A lone histidine, set one helical turn from a cysteine and surrounded by arginines, marks the middle of the site on this target, a DUF7344 domain-containing protein from Halobacteria. The binder is a 65-residue minibinder with two helices. All structures and effects here are computed predictions, and real binding may differ.

Target sequence: MTIHPDRPTVVSDRSRLGNDGGIGRRPPSRETIRQAVDSDRRREVIRCVLVADGPVPLRTLVGRLADAEHDPTVGTTIHRLRQRIHTSLCRTHLPLLEDHDIVTWDRARSLVGPAANCGAFESVLEIDSLERPISARLE

Starting binder: SYSIEELNEMMAILNERIMEVLRRIIELEKKGENPEEVKRLSKEYLILYDALSRVLREYLRKKAA

Modelled complex:
């Protein structure tokens, strides 16, 4: 390991993105893709990260998900929904996405960014939008 | 006002405390115990969430400047 400013070591931040020489397993499997998007929350996380093309604060993701999910006719307050979403992102969704190199999660700064496989979801999410009934949006 | 590095440290501290509070709420709810403590912790979460929101807003403002 030779650490020089002009060495790829500085760009080895990409190794956290799963780009280490195992190029043949860069694309996520079909099962991984299906698992990742089998949750409305995970889909929104991936979409937000792709759109931002950079780090998104976890607090922002919690707020967006809570705003989208909140139903004032249900007994749960927005406050409690935020708690539930925050917990599920940290215990379930972000670890799953991180394990498959879809997102990075800087726990200390609570930032979520794209990882090596995030780009593979750009067309998948567009396909999901087309495959979902138009009734899930405006008429 | 706080520097970028101070805001980062504040966010790290707030995020750590939020996770501790959430972990405790989950633990108590699994046991079906102590609804008054869950209520108190939920109020603490709200305070922490609001504090984090203010710190993040200031951080983003300084990054944009």
């Amino acid at each position: 390991m030779t650490i020089h400013p002009d060495r790829p070591t500085v760009v080895s931040d990409r190794s956290r993105l799963g780009n280490d020489g195992g190029i043949g397993r860069r694309p996520p499997s079909r099962e991984t893709i299906r698992q990742a998007v089998d949750s409305d929350r995970r889909r929104e996380v991936i979409r937000c990260v792709l759109v931002a093309d950079g780090p998104v604060p976890l607090r922002t993701l919690v707020g967006r998900l809570a705003d989208a999910e909140h139903d004032p006719t249900v007994g749960t307050t927005i406050h409690r929904l935020r708690q539930r979403i925050h917990t599920s992102l940290c215990r379930t969704h972000l670890p799953l996405l991180e394990d498959h190199d879809i997102v990075t999660w800087d726990r200390a700064r609570s930032l979520v960014g794209p990882a090596a496989n995030c780009g593979a979801f750009e067309s998948v999410l567009e396909i999901d939008s087309l495959e979902r009934p138009i009734s899930a949006r405006l008429e | 006002s706080y520097s970028i590095e101070e805001l980062n440290e504040m966010m790290a501290i707030l995020n750590e405390r939020i996770m501790e509070v959430l972990r405790r709420i989950i633990e108590l709810e699994k046991k079906g115990e102590n609804p008054e403590e869950v209520k108190r912790l939920s109020k603490e979460y709200l305070i922490l969430y609001d504090a984090l929101s203010r710190v993040l807003r200031e951080y983003l403002r300084k990054k944009a400047a």

That central histidine is the target's H86. Binder helix 1 lays I18, M19, L22 and I26 along the target helix that carries it, while helix 2 brings Y45 to H86 and continues past target R59 and P57. Each mutant is made from the working design, the best so far, and compared with it.

The first mutant carries Y49→D and scores far below the starting design. On binder helix 2, Y49 rests against target R59, V62 and R82, and with aspartate there is no reliable bound pose. An acid might seem suited to the arginines, but it probably cannot replace a broad ring covering valine and the arginines' hydrocarbon stems.

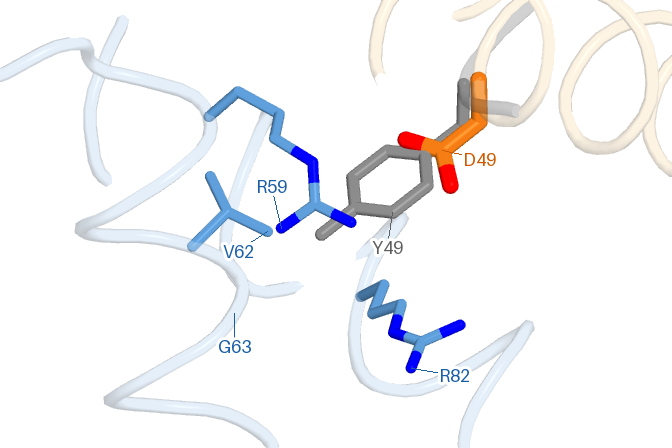
Y49→D is overlaid on the earlier pose near target R59, V62 and R82, with the old side chain gray, the new one orange and target residues blue. Only one of the repeated predictions is pictured each time, with dashes for its possible hydrogen bonds; the text counts only contacts that most of the models share.

With Y45→F and L46→D together, predicted affinity falls steeply. Binder Y45 lies against target R82, Q83 and H86 and hydrogen-bonds to H86, while L46 touches target H79. The mutant cannot be placed with confidence. It gives up both a hydroxyl and a nonpolar side chain, and this comparison cannot divide the cost between them.

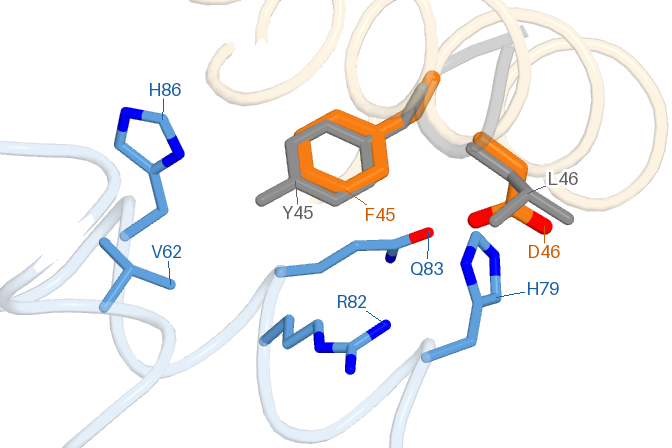
Y45→F and L46→D are overlaid on the earlier pose beside target H79, R82, Q83 and H86.

The substitution I18→S brings a large predicted loss. The isoleucine, on helix 1, leans on target H86, and the serine mutant has no dependable pose. A small polar side chain presumably leaves that side of the histidine uncovered.

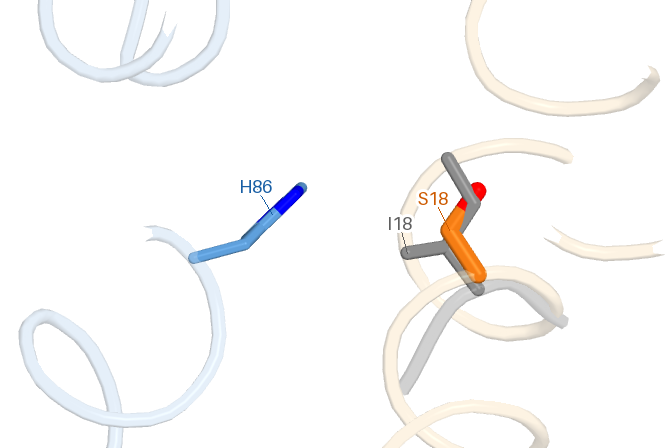
I18→S appears on the earlier pose next to target H86.

Pairing Y45→D with L46→H gives a mutant that scores far below the working design. The original residues cover the target helix from H79 to H86, and no convincing complex emerges without them. Trading a ring and a leucine for more polar groups likely spoils that packing, though neither substitution is tested alone.

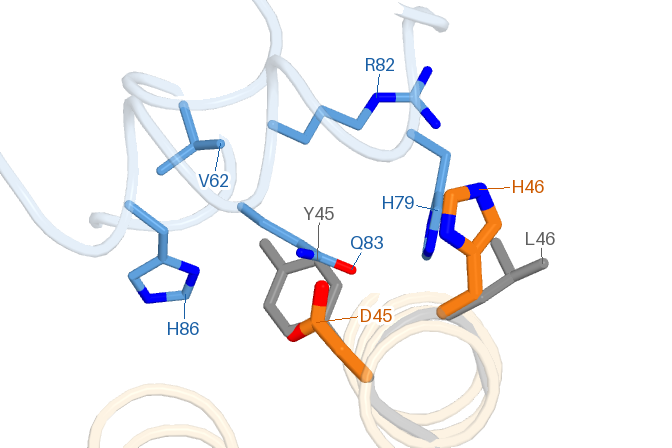
Y45→D and L46→H are set on the earlier pose with target H79, R82, Q83 and H86.

For S42→N, predicted affinity falls sharply. Binder S42, early in helix 2, hydrogen-bonds to target Q83, whereas the mutant's placement is uncertain. Asparagine can also form hydrogen bonds, so the difficulty may be its greater size or different geometry.

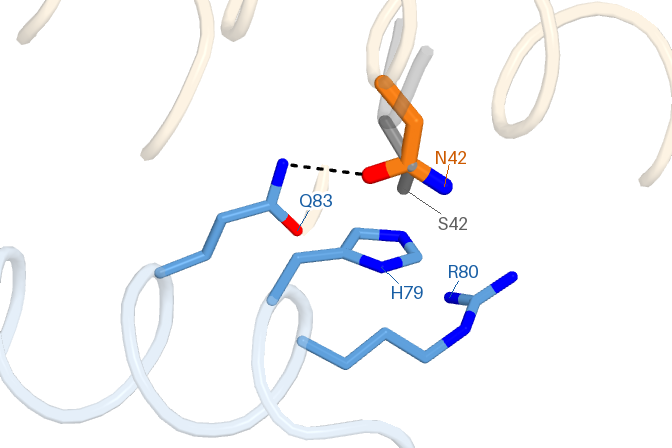
S42→N is shown with target H79, R80 and Q83.

L22→Q produces a large predicted loss. The leucine, on helix 1, sits against target Q83 and H86, and the glutamine version finds no trustworthy pose. Although both target residues are polar, their carbon surfaces appear to call for a nonpolar partner.

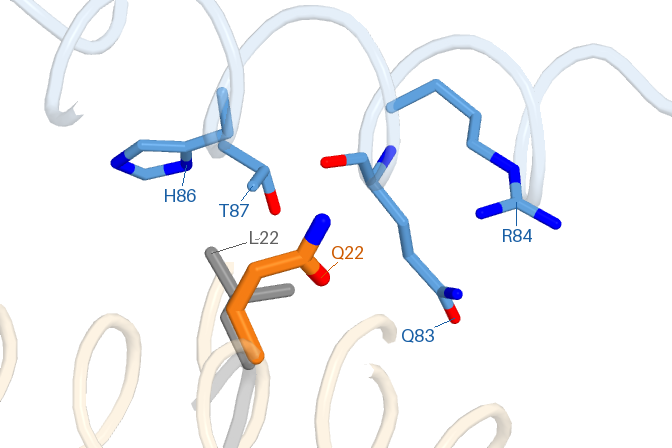
L22→Q is laid on the earlier pose among target Q83, H86 and T87.

The mutant combining I26→E and S53→D scores above the working design. On helix 1, I26 touches target T87 and R91, whereas E26 leaves T87 and forms a salt bridge with R91. On helix 2, the hydrogen bond from S53 to target R59 becomes a salt bridge from D53, which also lies against that arginine. Binder Y45 meanwhile loses contact with target R82. Matching acids to arginines plausibly explains the gain, but their separate shares are unknown. Both substitutions enter the working design.

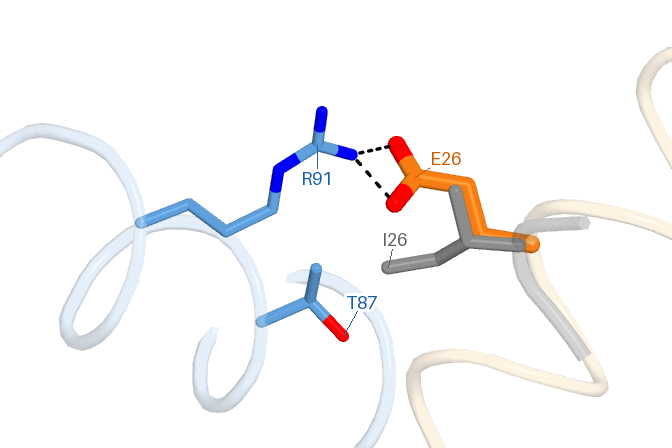
I26→E is shown beside target T87 and R91.

With L52→H, predicted affinity rises sharply. Binder L52, on helix 2, touches target R59 in the starting design but has no consistent partner in the working one. Histidine hydrogen-bonds to the backbone of target A108 and rests against R109. Its ring offers both a polar nitrogen and a flat face, which seems to suit this loop. H52 is carried forward.

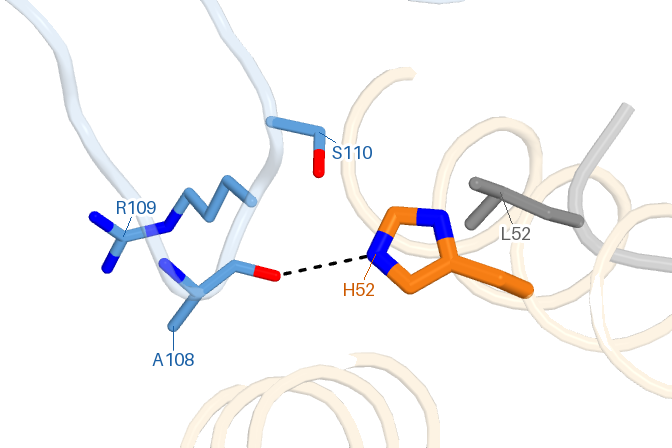
L52→H appears with target A108, R109 and S110.

D50→P gives a predicted loss. The aspartate, on helix 2, forms a salt bridge with target R59, which proline only grazes. Contacts appear between binder N15 and target A108 and between binder L46 and target H79, but apparently do not compensate. Besides removing the charge, proline may strain the helix.

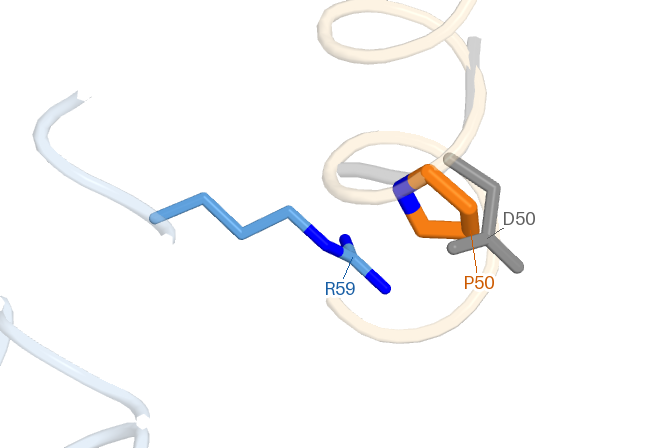
D50→P is drawn next to target R59.

The N8→D mutant scores above the working design. Near the start of helix 1, the asparagine's hydrogen bond to target R109 becomes a salt bridge. The two side chains are almost the same shape, so the added negative charge is the likely cause. D8 joins the working design.

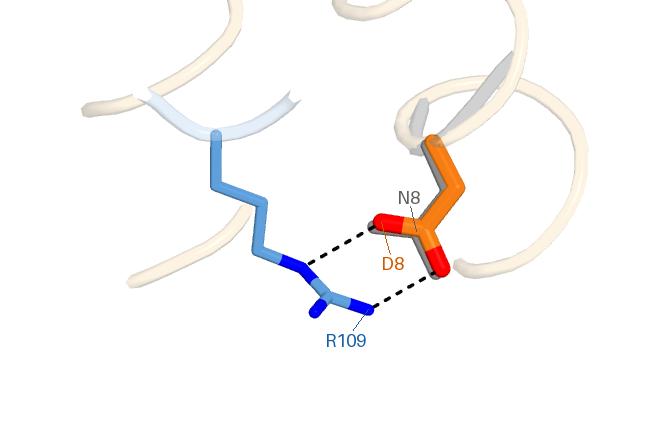
N8→D is shown with target R109.

Y59→L, near the end of binder helix 2, leads to a large predicted loss. The tyrosine both lies against target R109 and hydrogen-bonds to it, and leucine keeps only the packing. Binder H52 also loses its hold on target A108 and R109, while binder K63 comes close to the like charge of R109. The tyrosine may therefore help organize the whole contact with this loop.

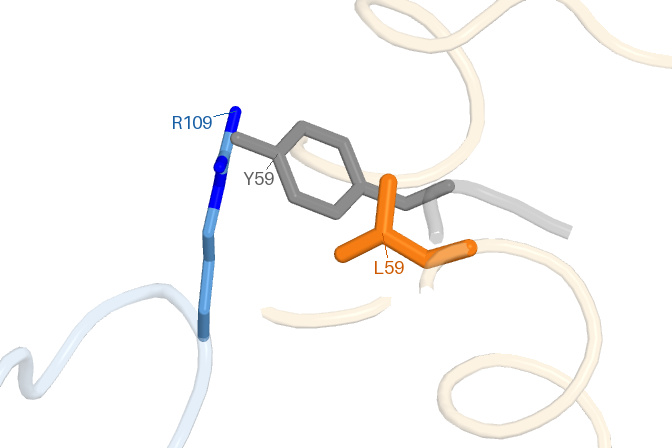
The binder's Y59→L appears beside target R109.

After M11→G, predicted affinity falls a long way. The methionine, on helix 1, presses against target R109, while glycine merely brushes A108. Binder H52 loses its loop contacts, and Y45 no longer rests on target H86. New contacts from binder Y49 to the target R59 backbone and from binder L60 to target L111 suggest a shifted fit. Glycine probably leaves a gap and may also loosen the helix.

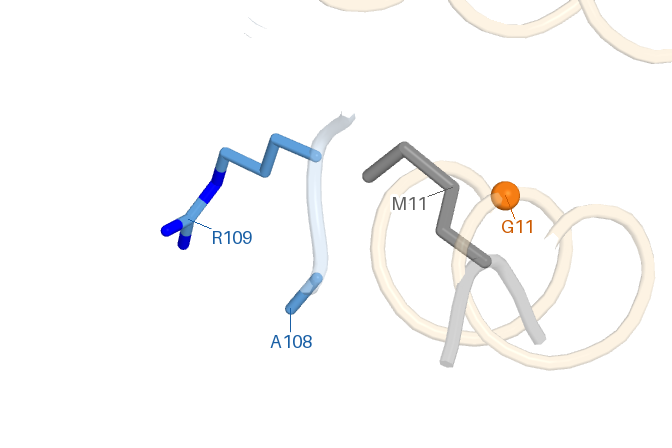
M11→G is shown near target A108 and R109.

On its own, Y45→F scores below the working design. Phenylalanine stays against target Q83 but loses both the packing and the hydrogen bond with H86, which now bonds to binder Y49. The hydroxyl at position 45 seems to help hold the ring against the histidine. The loss is milder than when L46→D accompanies it, although the working design has changed in between.

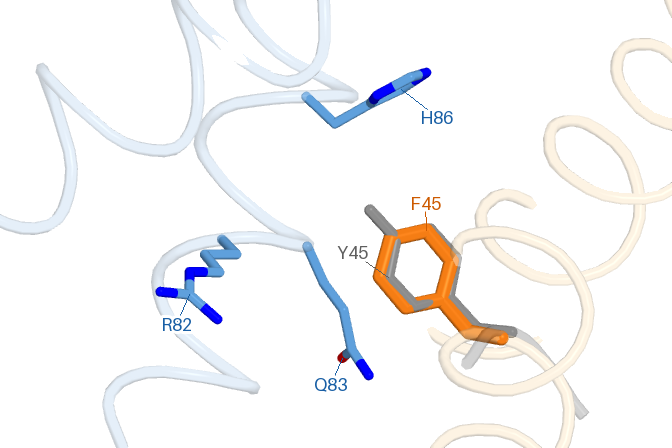
Y45→F is drawn with target R82, Q83 and H86.

Together, N15→S and H52→R bring a large predicted loss. Binder N15 hydrogen-bonds to target S110 and the backbone of R107, and H52 engages the same loop. No reliable pose is found for the mutant. Serine may be too short to make those bonds, and arginine may be repelled by target R109, but the two effects cannot be separated.

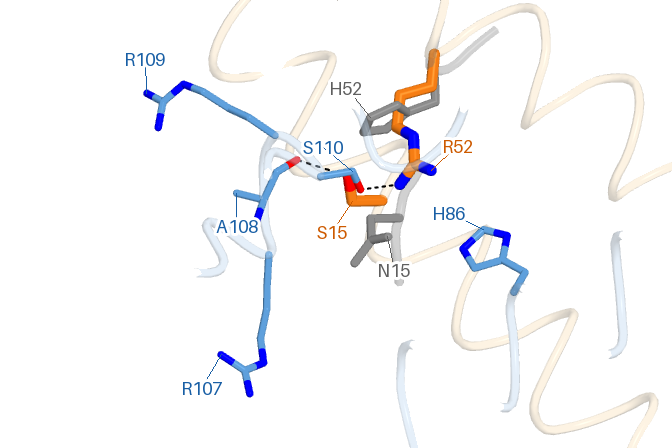
N15→S and H52→R appear with target H86, R107, A108, R109 and S110.

With M19→Y, predicted affinity falls steeply. Both side chains reach from helix 1 to target C90, so the contacts do not explain the result. One possibility is that a rigid ring fits here less well than flexible methionine.

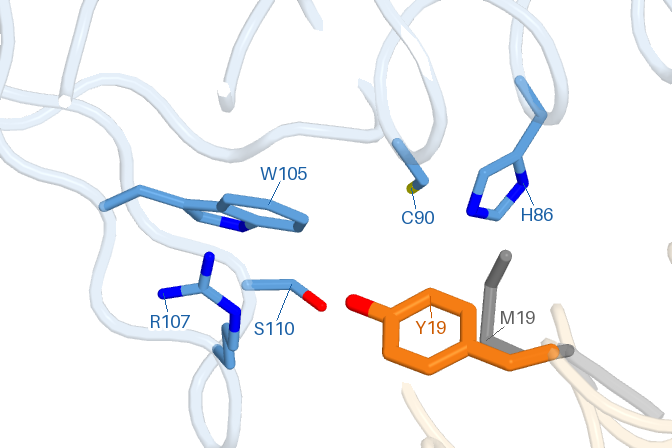
M19→Y is shown among target H86, C90, W105 and R107.

The D8→R mutant scores far below the working design. The new arginine still touches target R109, but the salt bridge gives way to neighboring positive charges. A hydrogen bond gained between binder Y49 and the target R59 backbone does not rescue it. At position 8, the order of aspartate, then asparagine, then arginine is what charge complementarity would predict.

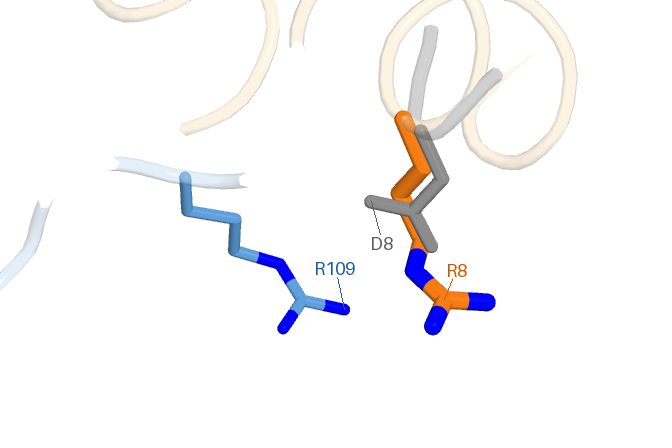
D8→R is drawn beside target R109.

For L22→E, the predicted loss is large. Leucine's packing against target Q83 and H86 gives way to a complex that cannot be modelled with confidence. As with glutamine earlier, a polar group seems poorly tolerated here, even one whose charge complements the target's arginines.

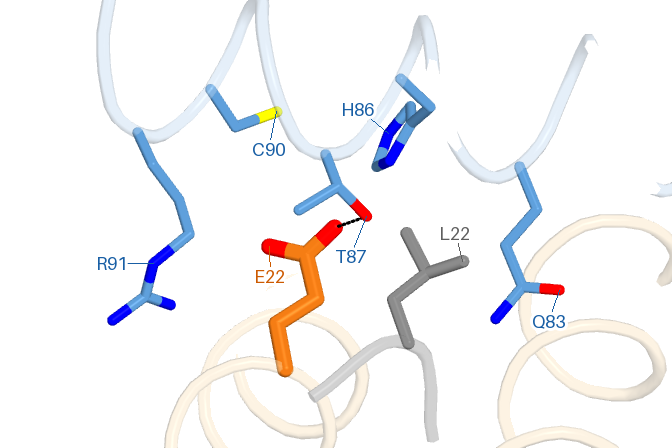
L22→E is overlaid on the earlier pose near target Q83, H86, T87 and R91.

The best design overall carries N8→D, I26→E, L52→H and S53→D. It scores far above the start, and its interface is predicted with confidence.

Final binder: SYSIEELDEMMAILNERIMEVLRRIEELEKKGENPEEVKRLSKEYLILYDAHDRVLREYLRKKAA

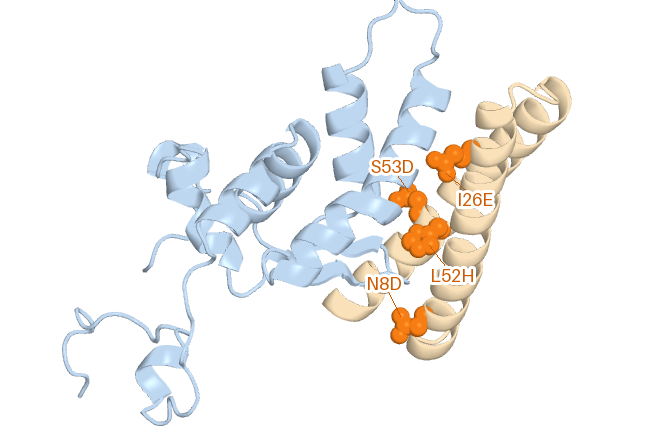
The final complex is shown with the target pale blue, the binder pale orange and the side chains that differ from the start as orange spheres.

The predictions favor a binder that covers the target's H86 helix with nonpolar and aromatic side chains. That means leucine at binder position 22, methionine at 19 against target C90, and tyrosines at 45 and 49, with a small serine at 42 to meet target Q83. Isoleucine at 18 is preferred to serine in the starting design, although it is not among the final contacts.

Around that center, the predictions favor acids facing arginines: binder D8 with target R109, E26 with R91 and D50 with R59. Binder D53, tested only alongside E26, ends up resting against target R59, and the salt bridge from binder E29 to target R80 is present but untested. The target stretch from R107 to S110 is best met by hydrogen bonds from binder N15, H52 and Y59, supported by packing from M11.

The predictions disfavor polar or charged replacements in the packed center, a positive charge facing target R109, bulkier side chains at binder positions 19 and 42, and glycine or proline in place of helical contact residues. On this arginine-rich target, an acid is expected to help where it reaches an arginine without displacing the central packing.